# A minibinder for a Providencia helix-turn-helix domain

A phenylalanine stands out among the mostly charged and polar residues of this site, on a helix-turn-helix domain from Providencia. Facing it is a minibinder of 94 residues.

Target sequence: MKNSLISDLAASKLKELRVSHGYKIHDMAIKLNKSDQQLFRYEKGVNKIDLDTIINYLEVLKIDINHFFSELYSEIKRIENQSERNECYVDDCSQVELSH

Starting binder: MPKFEATARLTRELSEEEAKEAIEEALSFLEESLPGSEVIRVVDGGLAEPITDPAENKRNMERLYEMESDASKFKGQSVTVALIDVNLTVKRIG

Predicted complex (target, then binder):
């Protein structure tokens, strides 16, 4: 399986930012020196996006790299907390997960 | 809004499931590349000869984006773009 939650989430957020900044796939692909299909495959998570590409992408958009990764990390933590809550949603006395 | 007909044709033999995935990826790519346009999907069962020259494919992609600009100039015109395992022949129909 080629998917990673972190890489896929980063790529999805980059796509949202690209669209909101008015860049078509073609416009961004030129600036990143990637083919249009390479960029599409990164954004969909078919190909795992690498750190250099993430950074170059953010530089084209003039987005603060620290802010982007801070938001990414927060979203990852929210997803992890939701999964843990779902696991414990049914009252199961055999689990020692509650703090009292 | 611009209207296109996109005919997808495999460039190599694939299993039924692999072919379905490759064709869906190619058509989805086109739709997202032309976000203000309507795309009519067509799947052709024949194999197409791959386009192997990256410079030719780049010129074809540029022409595809030009075809969005003016229906009176480009209606009825086509271009073929090469993707992984699939050729898309894209015709401006409206």
């Amino acid at each position: 399986m080629k998917n990673s939650l972190i890489s896929d989430l980063a790529a999805s957020k980059l796509k949202e930012l690209r669209v909101s900044h008015g860049y078509k796939i073609h416009d961004m692909a030129i600036k990143l020196n990637k083919s249009d299909q390479q960029l599409f495959r990164y954004e969909k998570g078919v190909n795992k996006i690498d750190l250099d590409t993430i950074i170059n992408y953010l530089e084209v958009l003039k987005i603060d790299i620290n802010h982007f990764f801070s938001e990414l990390y927060s979203e990852i933590k929210r997803i992890e907390n939701q999964s843990e809550r779902n696991e414990c949603y049914v009252d199961d006395c055999s689990q020692v997960e509650l703090s009292h | 809004m611009p209207k296109f007909e996109a005919t997808a044709r495999l460039t190599r033999e694939l299993s039924e499931e692999e072919a379905k995935e490759a064709i869906e990826e190619a058509l989805s790519f086109l739709e997202e590349s032309l976000p203000g346009s309507e795309v009519i999907r067509v799947v052709d069962g024949g194999l197409a000869e791959p386009i192997t020259d990256p410079a030719e494919n780049k010129r074809n992609m540029e022409r595809l984006y030009e075809m969005e600009s003016d229906a009176s100039k480009f209606k009825g015109q086509s271009v073929t773009v090469a993707l992984i395992d699939v050729n898309l022949t894209v015709k401006r129909i409206g």

All structures and all shifts in binding described here come from computation, not from experiment. Each step makes one swap in the incumbent, the best design so far.

## The helices facing target Asp36 and Phe40

Problem 1. Binder Tyr65, in helix 2, rests against target His26 and hydrogen-bonds to Asp36. What does Y65K do?

Solution. The predicted effect is strongly negative, and the starting design stays. The variant has no reliable placement on the target. Lysine could in principle pair with Asp36, but it probably cannot replace a ring that packs while holding a hydroxyl in position.

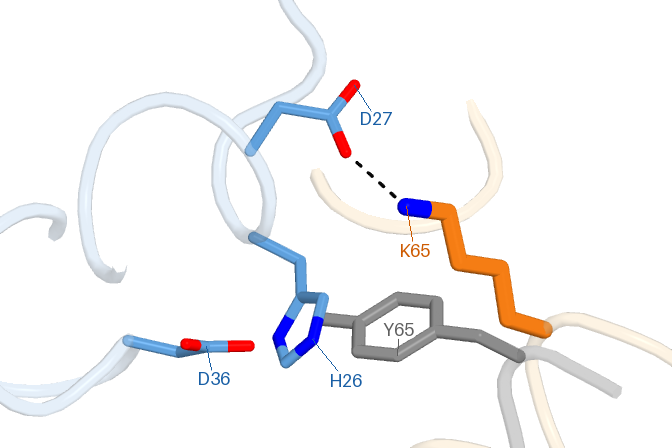
Y65K is shown with the old side chain in gray, the new one in orange, and target His26, Asp27 and Asp36 in blue. Dashes in these pictures mark polar contacts in a single prediction; the discussion ignores those that don't recur across predictions.

Problem 2. In helix 1, binder Glu32 forms salt bridges with target Lys15 and Lys44 and touches Phe40. How does E32Y fare?

Solution. The predicted effect is neutral, so Glu32 remains. The tyrosine lies against target Lys15, Ile25, Phe40, Glu43 and Lys44 and hydrogen-bonds to Glu43. This broader contact seems to repay the lost salt bridges.

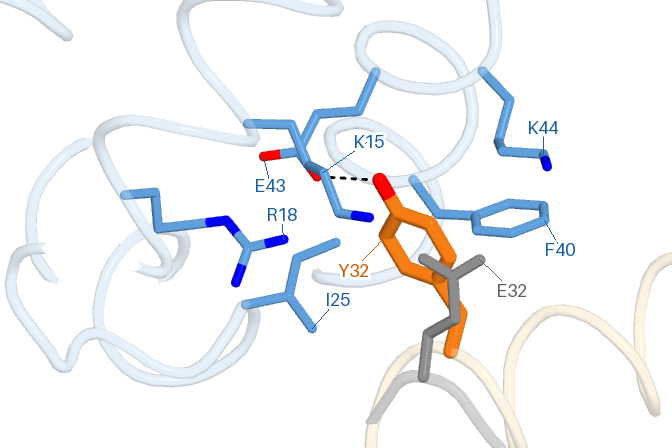
E32Y appears among target Lys15, Ile25, Phe40, Glu43 and Lys44.

Problem 3. Binder Phe29, also in helix 1, nestles against target Asp36, Gln37 and Phe40. What follows from F29W?

Solution. A large negative effect is predicted, and the swap is dropped. Tryptophan still meets Asp36 and Phe40 but trades Gln37 for target Ile25, which suggests that the larger ring cannot sit as phenylalanine does.

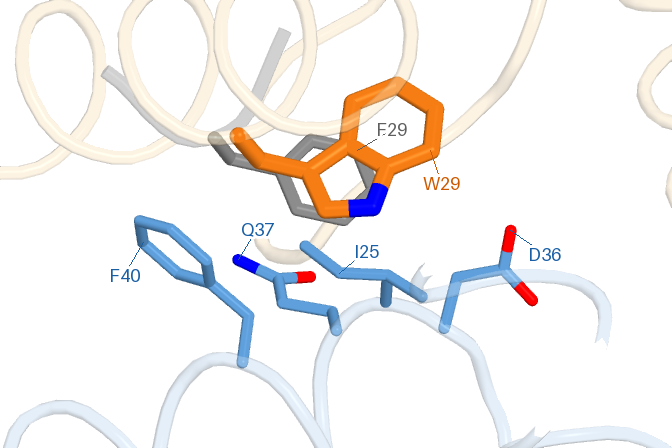
F29W is drawn with target Ile25, Asp36, Gln37 and Phe40.

Problem 4. Ser33 of binder helix 1 only grazes target Lys24 and Ile25. What happens with S33L?

Solution. Serine stays, because the predicted effect is sharply negative. Leucine reaches target Ile25 and Asp36, while binder Glu32 loses its salt bridge to Lys44. The added bulk may nudge the helix out of position.

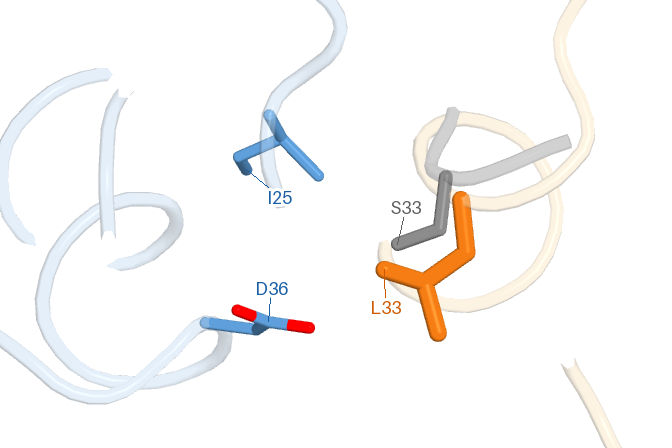
S33L is shown beside target Ile25 and Asp36.

Problem 5. Y65R replaces the binder tyrosine that meets target His26 and Asp36. How does arginine compare?

Solution. Its predicted effect is strongly negative, and Tyr65 is retained. As with lysine, no dependable bound arrangement emerges. A flexible, positively charged chain appears to be a poor substitute for this ring, even beside an aspartate.

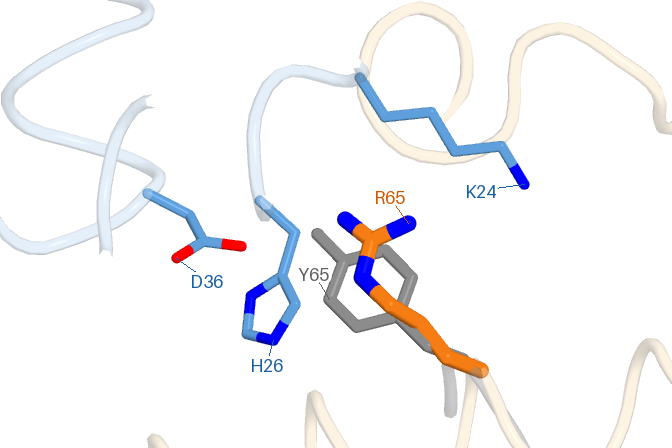
Y65R is laid onto the earlier design's pose, near target Lys24, His26 and Asp36.

Problem 6. Binder Glu32 still pairs with target Lys15 and Lys44 alongside Phe40. What does E32I bring?

Solution. The swap is discarded for a large negative predicted effect, and the position of the binder becomes uncertain. Short, branched isoleucine presumably offers neither the charge of glutamate nor the reach and hydrogen bonding of tyrosine.

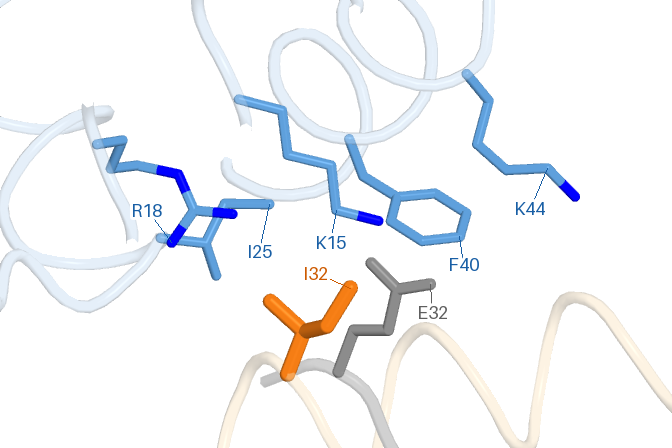
E32I is pictured with target Lys15, Arg18, Ile25, Phe40 and Lys44.

Problem 7. Binder Ser28, in helix 1, makes faint contact with target Phe40. What is the result of S28W?

Solution. The predicted effect is negative by a wide margin, leaving the starting design as the incumbent. The modelled complex is too uncertain to supply contacts, so crowding by the large ring is only a guess.

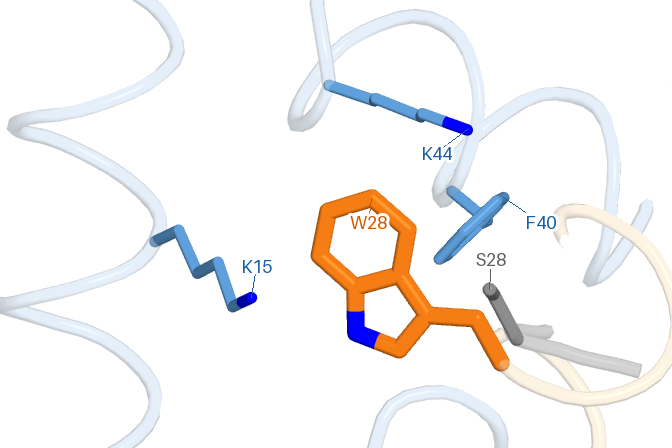
S28W is drawn near target Lys15, Phe40 and Lys44.

## Around target Gln37 and Arg41

Problem 8. Binder Ile84, in a loop, leans on target Gln37 and Arg41, and its backbone hydrogen-bonds to Gln37. What does I84G do?

Solution. The predicted effect is positive, and this variant becomes the incumbent. Gly84 hardly reaches Arg41, but the backbone of binder Ala82 takes over the bond to Gln37, and binder Leu83 gains contact with target Phe40 and Arg41. In exchange, binder Glu25 loses its hydrogen bond to Gln37 and its packing against Arg41, and binder Glu68 loses its salt bridge to target Lys24. Small, flexible glycine may let the adjoining strand settle well enough to outweigh those losses.

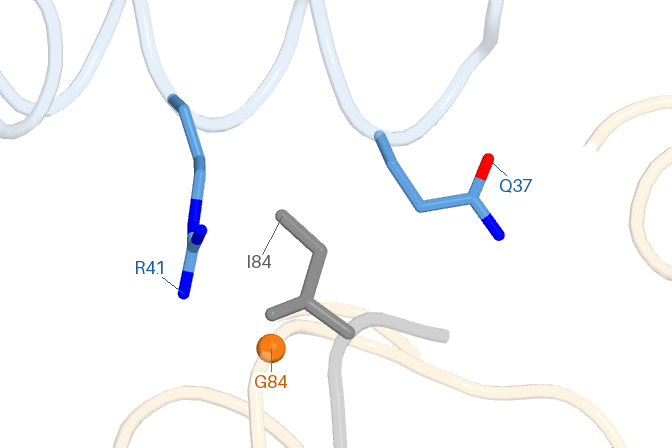
I84G is shown with target Gln37 and Arg41.

Problem 9. Met61, in binder helix 2, lies against target Asp36. How does M61F fare in the Gly84 design?

Solution. Methionine is kept, as the predicted effect is heavily negative. No trustworthy placement is found for the variant. A rigid ring may not fit where a pliable chain does.

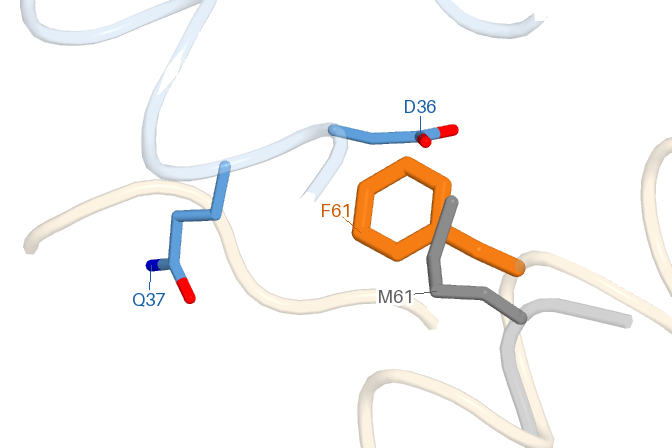
M61F appears beside target Asp36 and Gln37.

Problem 10. Binder Leu83, in strand 3, now touches target Gln37, Phe40 and Arg41. What comes of L83F?

Solution. The predicted effect is about neutral, and the incumbent stands. Phenylalanine meets the same residues, and binder Glu68 regains its salt bridge to target Lys24. A plain ring apparently adds little over leucine.

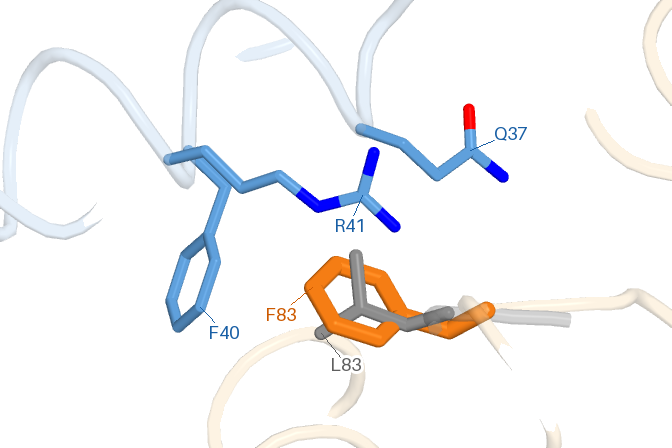
L83F is drawn with target Gln37, Phe40 and Arg41.

Problem 11. L83E puts a charge where binder Leu83 contacts target Gln37, Phe40 and Arg41. What is the effect?

Solution. It is predicted to be neutral, so the swap is not adopted. Glu83 touches Gln37 and forms a salt bridge with Arg41, but it gives up Phe40, and binder Glu25 loses its own bridge to Arg41. The new charge pair seems simply to replace the old.

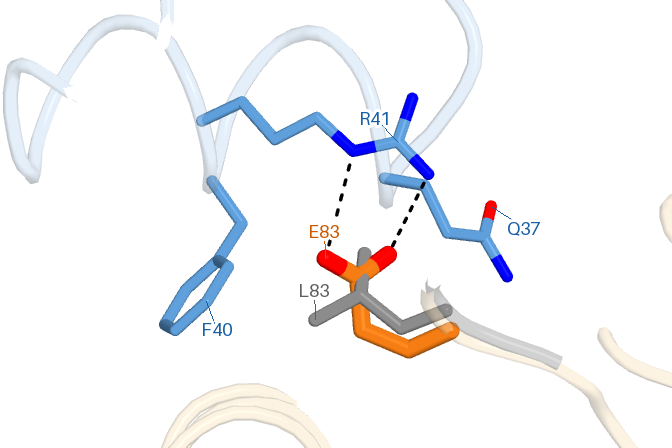
L83E is pictured facing target Gln37, Phe40 and Arg41.

Problem 12. Binder Leu83 still sits against target Gln37, Phe40 and Arg41. How does L83Y compare?

Solution. A positive predicted effect makes this the incumbent, carrying Tyr83 and Gly84. Tyrosine keeps the leucine's packing partners and adds a hydrogen bond to Arg41, while binder Glu68 again pairs with target Lys24. Since phenylalanine offers the same packing partners and restored bridge without a gain, the hydroxyl is the likely difference.

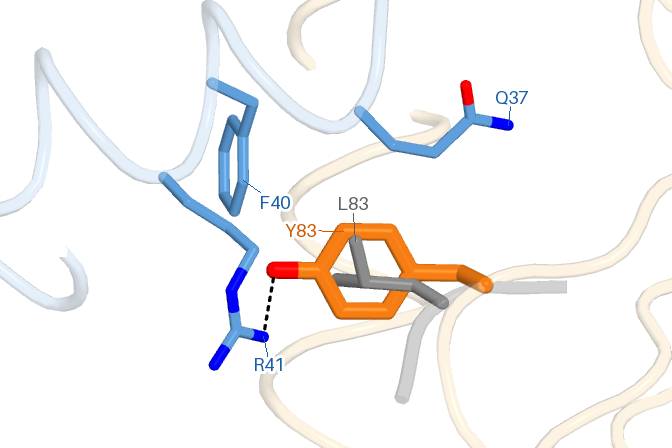
L83Y is shown among target Gln37, Phe40 and Arg41.

## Helix 2 and the margins of the interface

Problem 13. With Tyr83 in place, binder Met61 continues to touch target Asp36. What does M61F do in this setting?

Solution. Once more the predicted effect is strongly negative, and Met61 stays. This time the complex can be modelled, with the ring against target Gln37 instead of Asp36. That supports the idea that phenylalanine cannot occupy methionine's space.

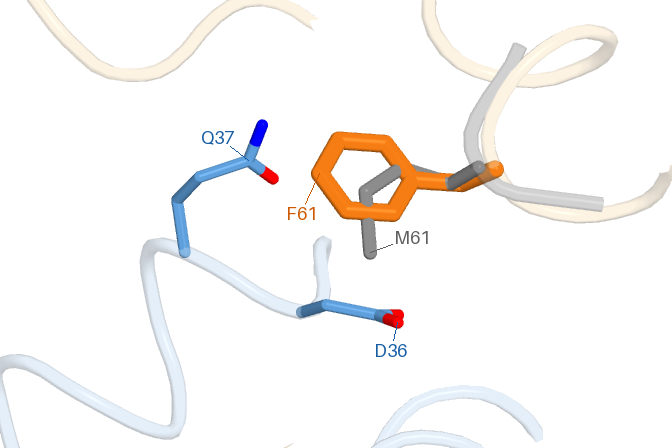
M61F is drawn near target Asp36 and Gln37.

Problem 14. Binder Ile40, in strand 2, has no lasting contact with the target. What follows from I40E?

Solution. The predicted effect is neutral, and isoleucine remains. Glutamate finds no steady partner on the target either, which probably explains the indifference.

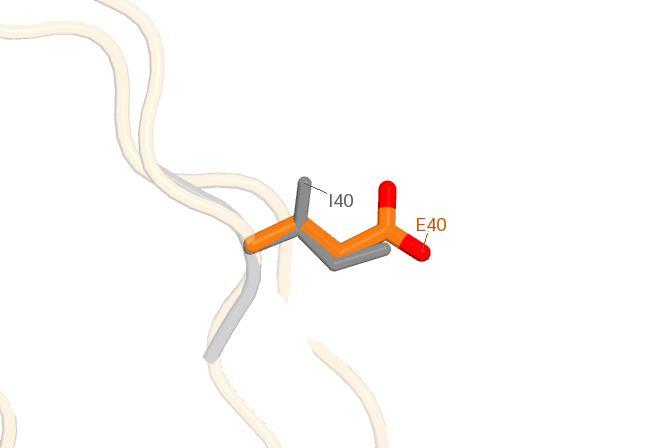
I40E is shown with no target residue near enough to draw.

Problem 15. Asn57, in binder helix 2, brushes target Gln37. How does N57Q fare?

Solution. The swap has a negative predicted effect and is set aside. Glutamine touches Gln37 just as lightly, so the contacts do not explain the loss.

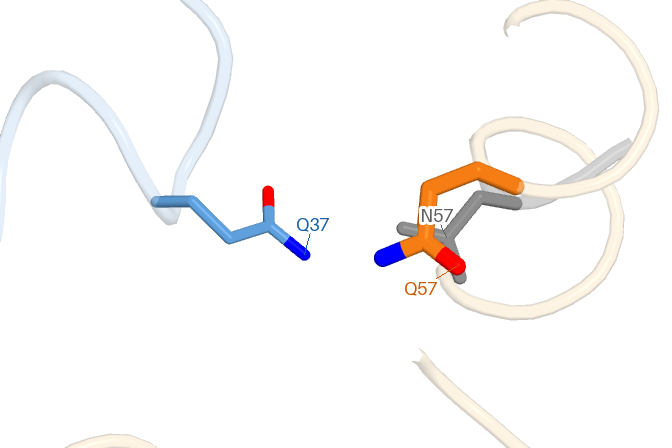
N57Q appears with target Gln37.

Problem 16. Back in helix 1, binder Ser28 skims target Phe40. What does S28E bring?

Solution. With a neutral predicted effect, the incumbent is unchanged. Glu28 forms a salt bridge with target Lys44, but such a pair at the margin may barely repay the cost of shedding water.

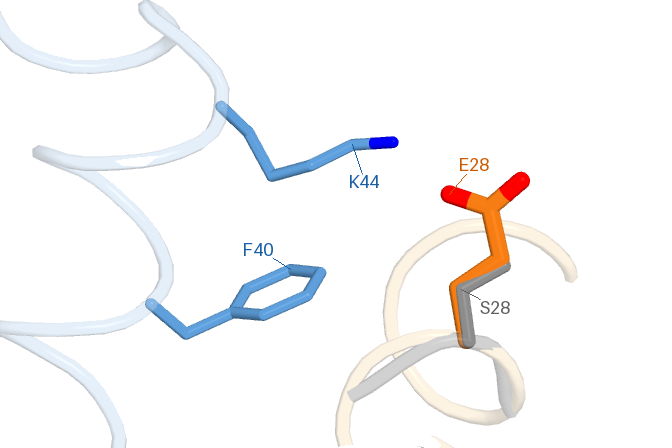
S28E is pictured beside target Phe40 and Lys44.

Problem 17. Binder Glu68, in helix 2, forms a salt bridge with target Lys24. What happens with E68N?

Solution. The predicted effect is negative, so glutamate is kept. Shorter, uncharged asparagine makes no stable contact with the target, and the missing bridge is the probable cause.

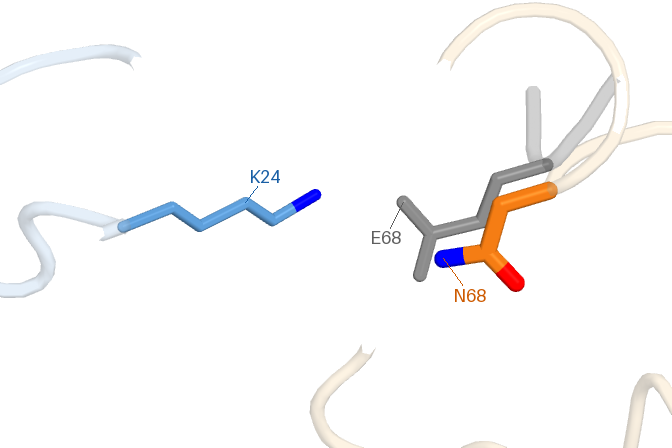
E68N is shown with target Lys24.

## The interface as a whole

The best design overall is the incumbent from step 12, with I84G and L83Y. Relative to the start, their combined predicted effect is strongly positive, and the interface is modelled with confidence.

Final binder: MPKFEATARLTRELSEEEAKEAIEEALSFLEESLPGSEVIRVVDGGLAEPITDPAENKRNMERLYEMESDASKFKGQSVTVAYGDVNLTVKRIG

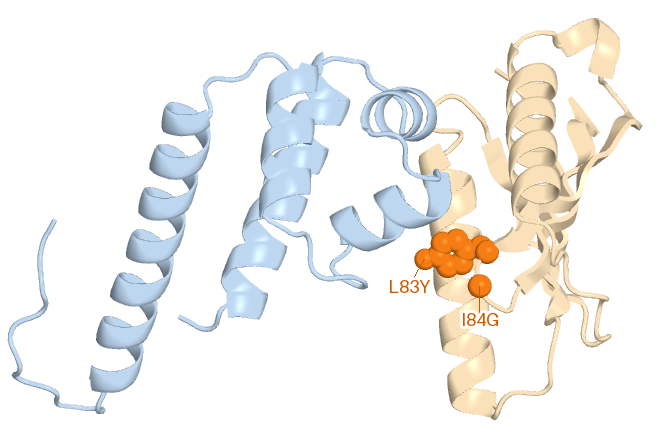
The whole final complex is shown with the target in pale blue, the binder in pale orange, and the I84G and L83Y changes as orange spheres.

The predictions favor a binder that fits closely around target Asp36, Gln37, Phe40 and Arg41. On the binder's helices, that means a phenyl ring at position 29, a flexible methionine at 61, and a tyrosine at 65 that lies on target His26 and hydrogen-bonds to Asp36. On strand 3, they favor a tyrosine at 83 that both packs and hydrogen-bonds to Arg41, followed by a glycine that seems to let the Ala82 backbone reach Gln37.

Around this core, binder glutamates suit the target's lysines: Glu68 pairs with Lys24, and Glu32 with Lys15 despite lying near target Glu43. Tyrosine does about as well at 32 in the starting design, and new salt bridges from 28 or 83 bring no predicted gain.

The swaps to avoid, by these predictions, are large rings at binder positions 28 and 61, a bigger ring at 29, isoleucine at 32, leucine at 33, a longer amide at 57, a positive chain at 65, and a short neutral one at 68.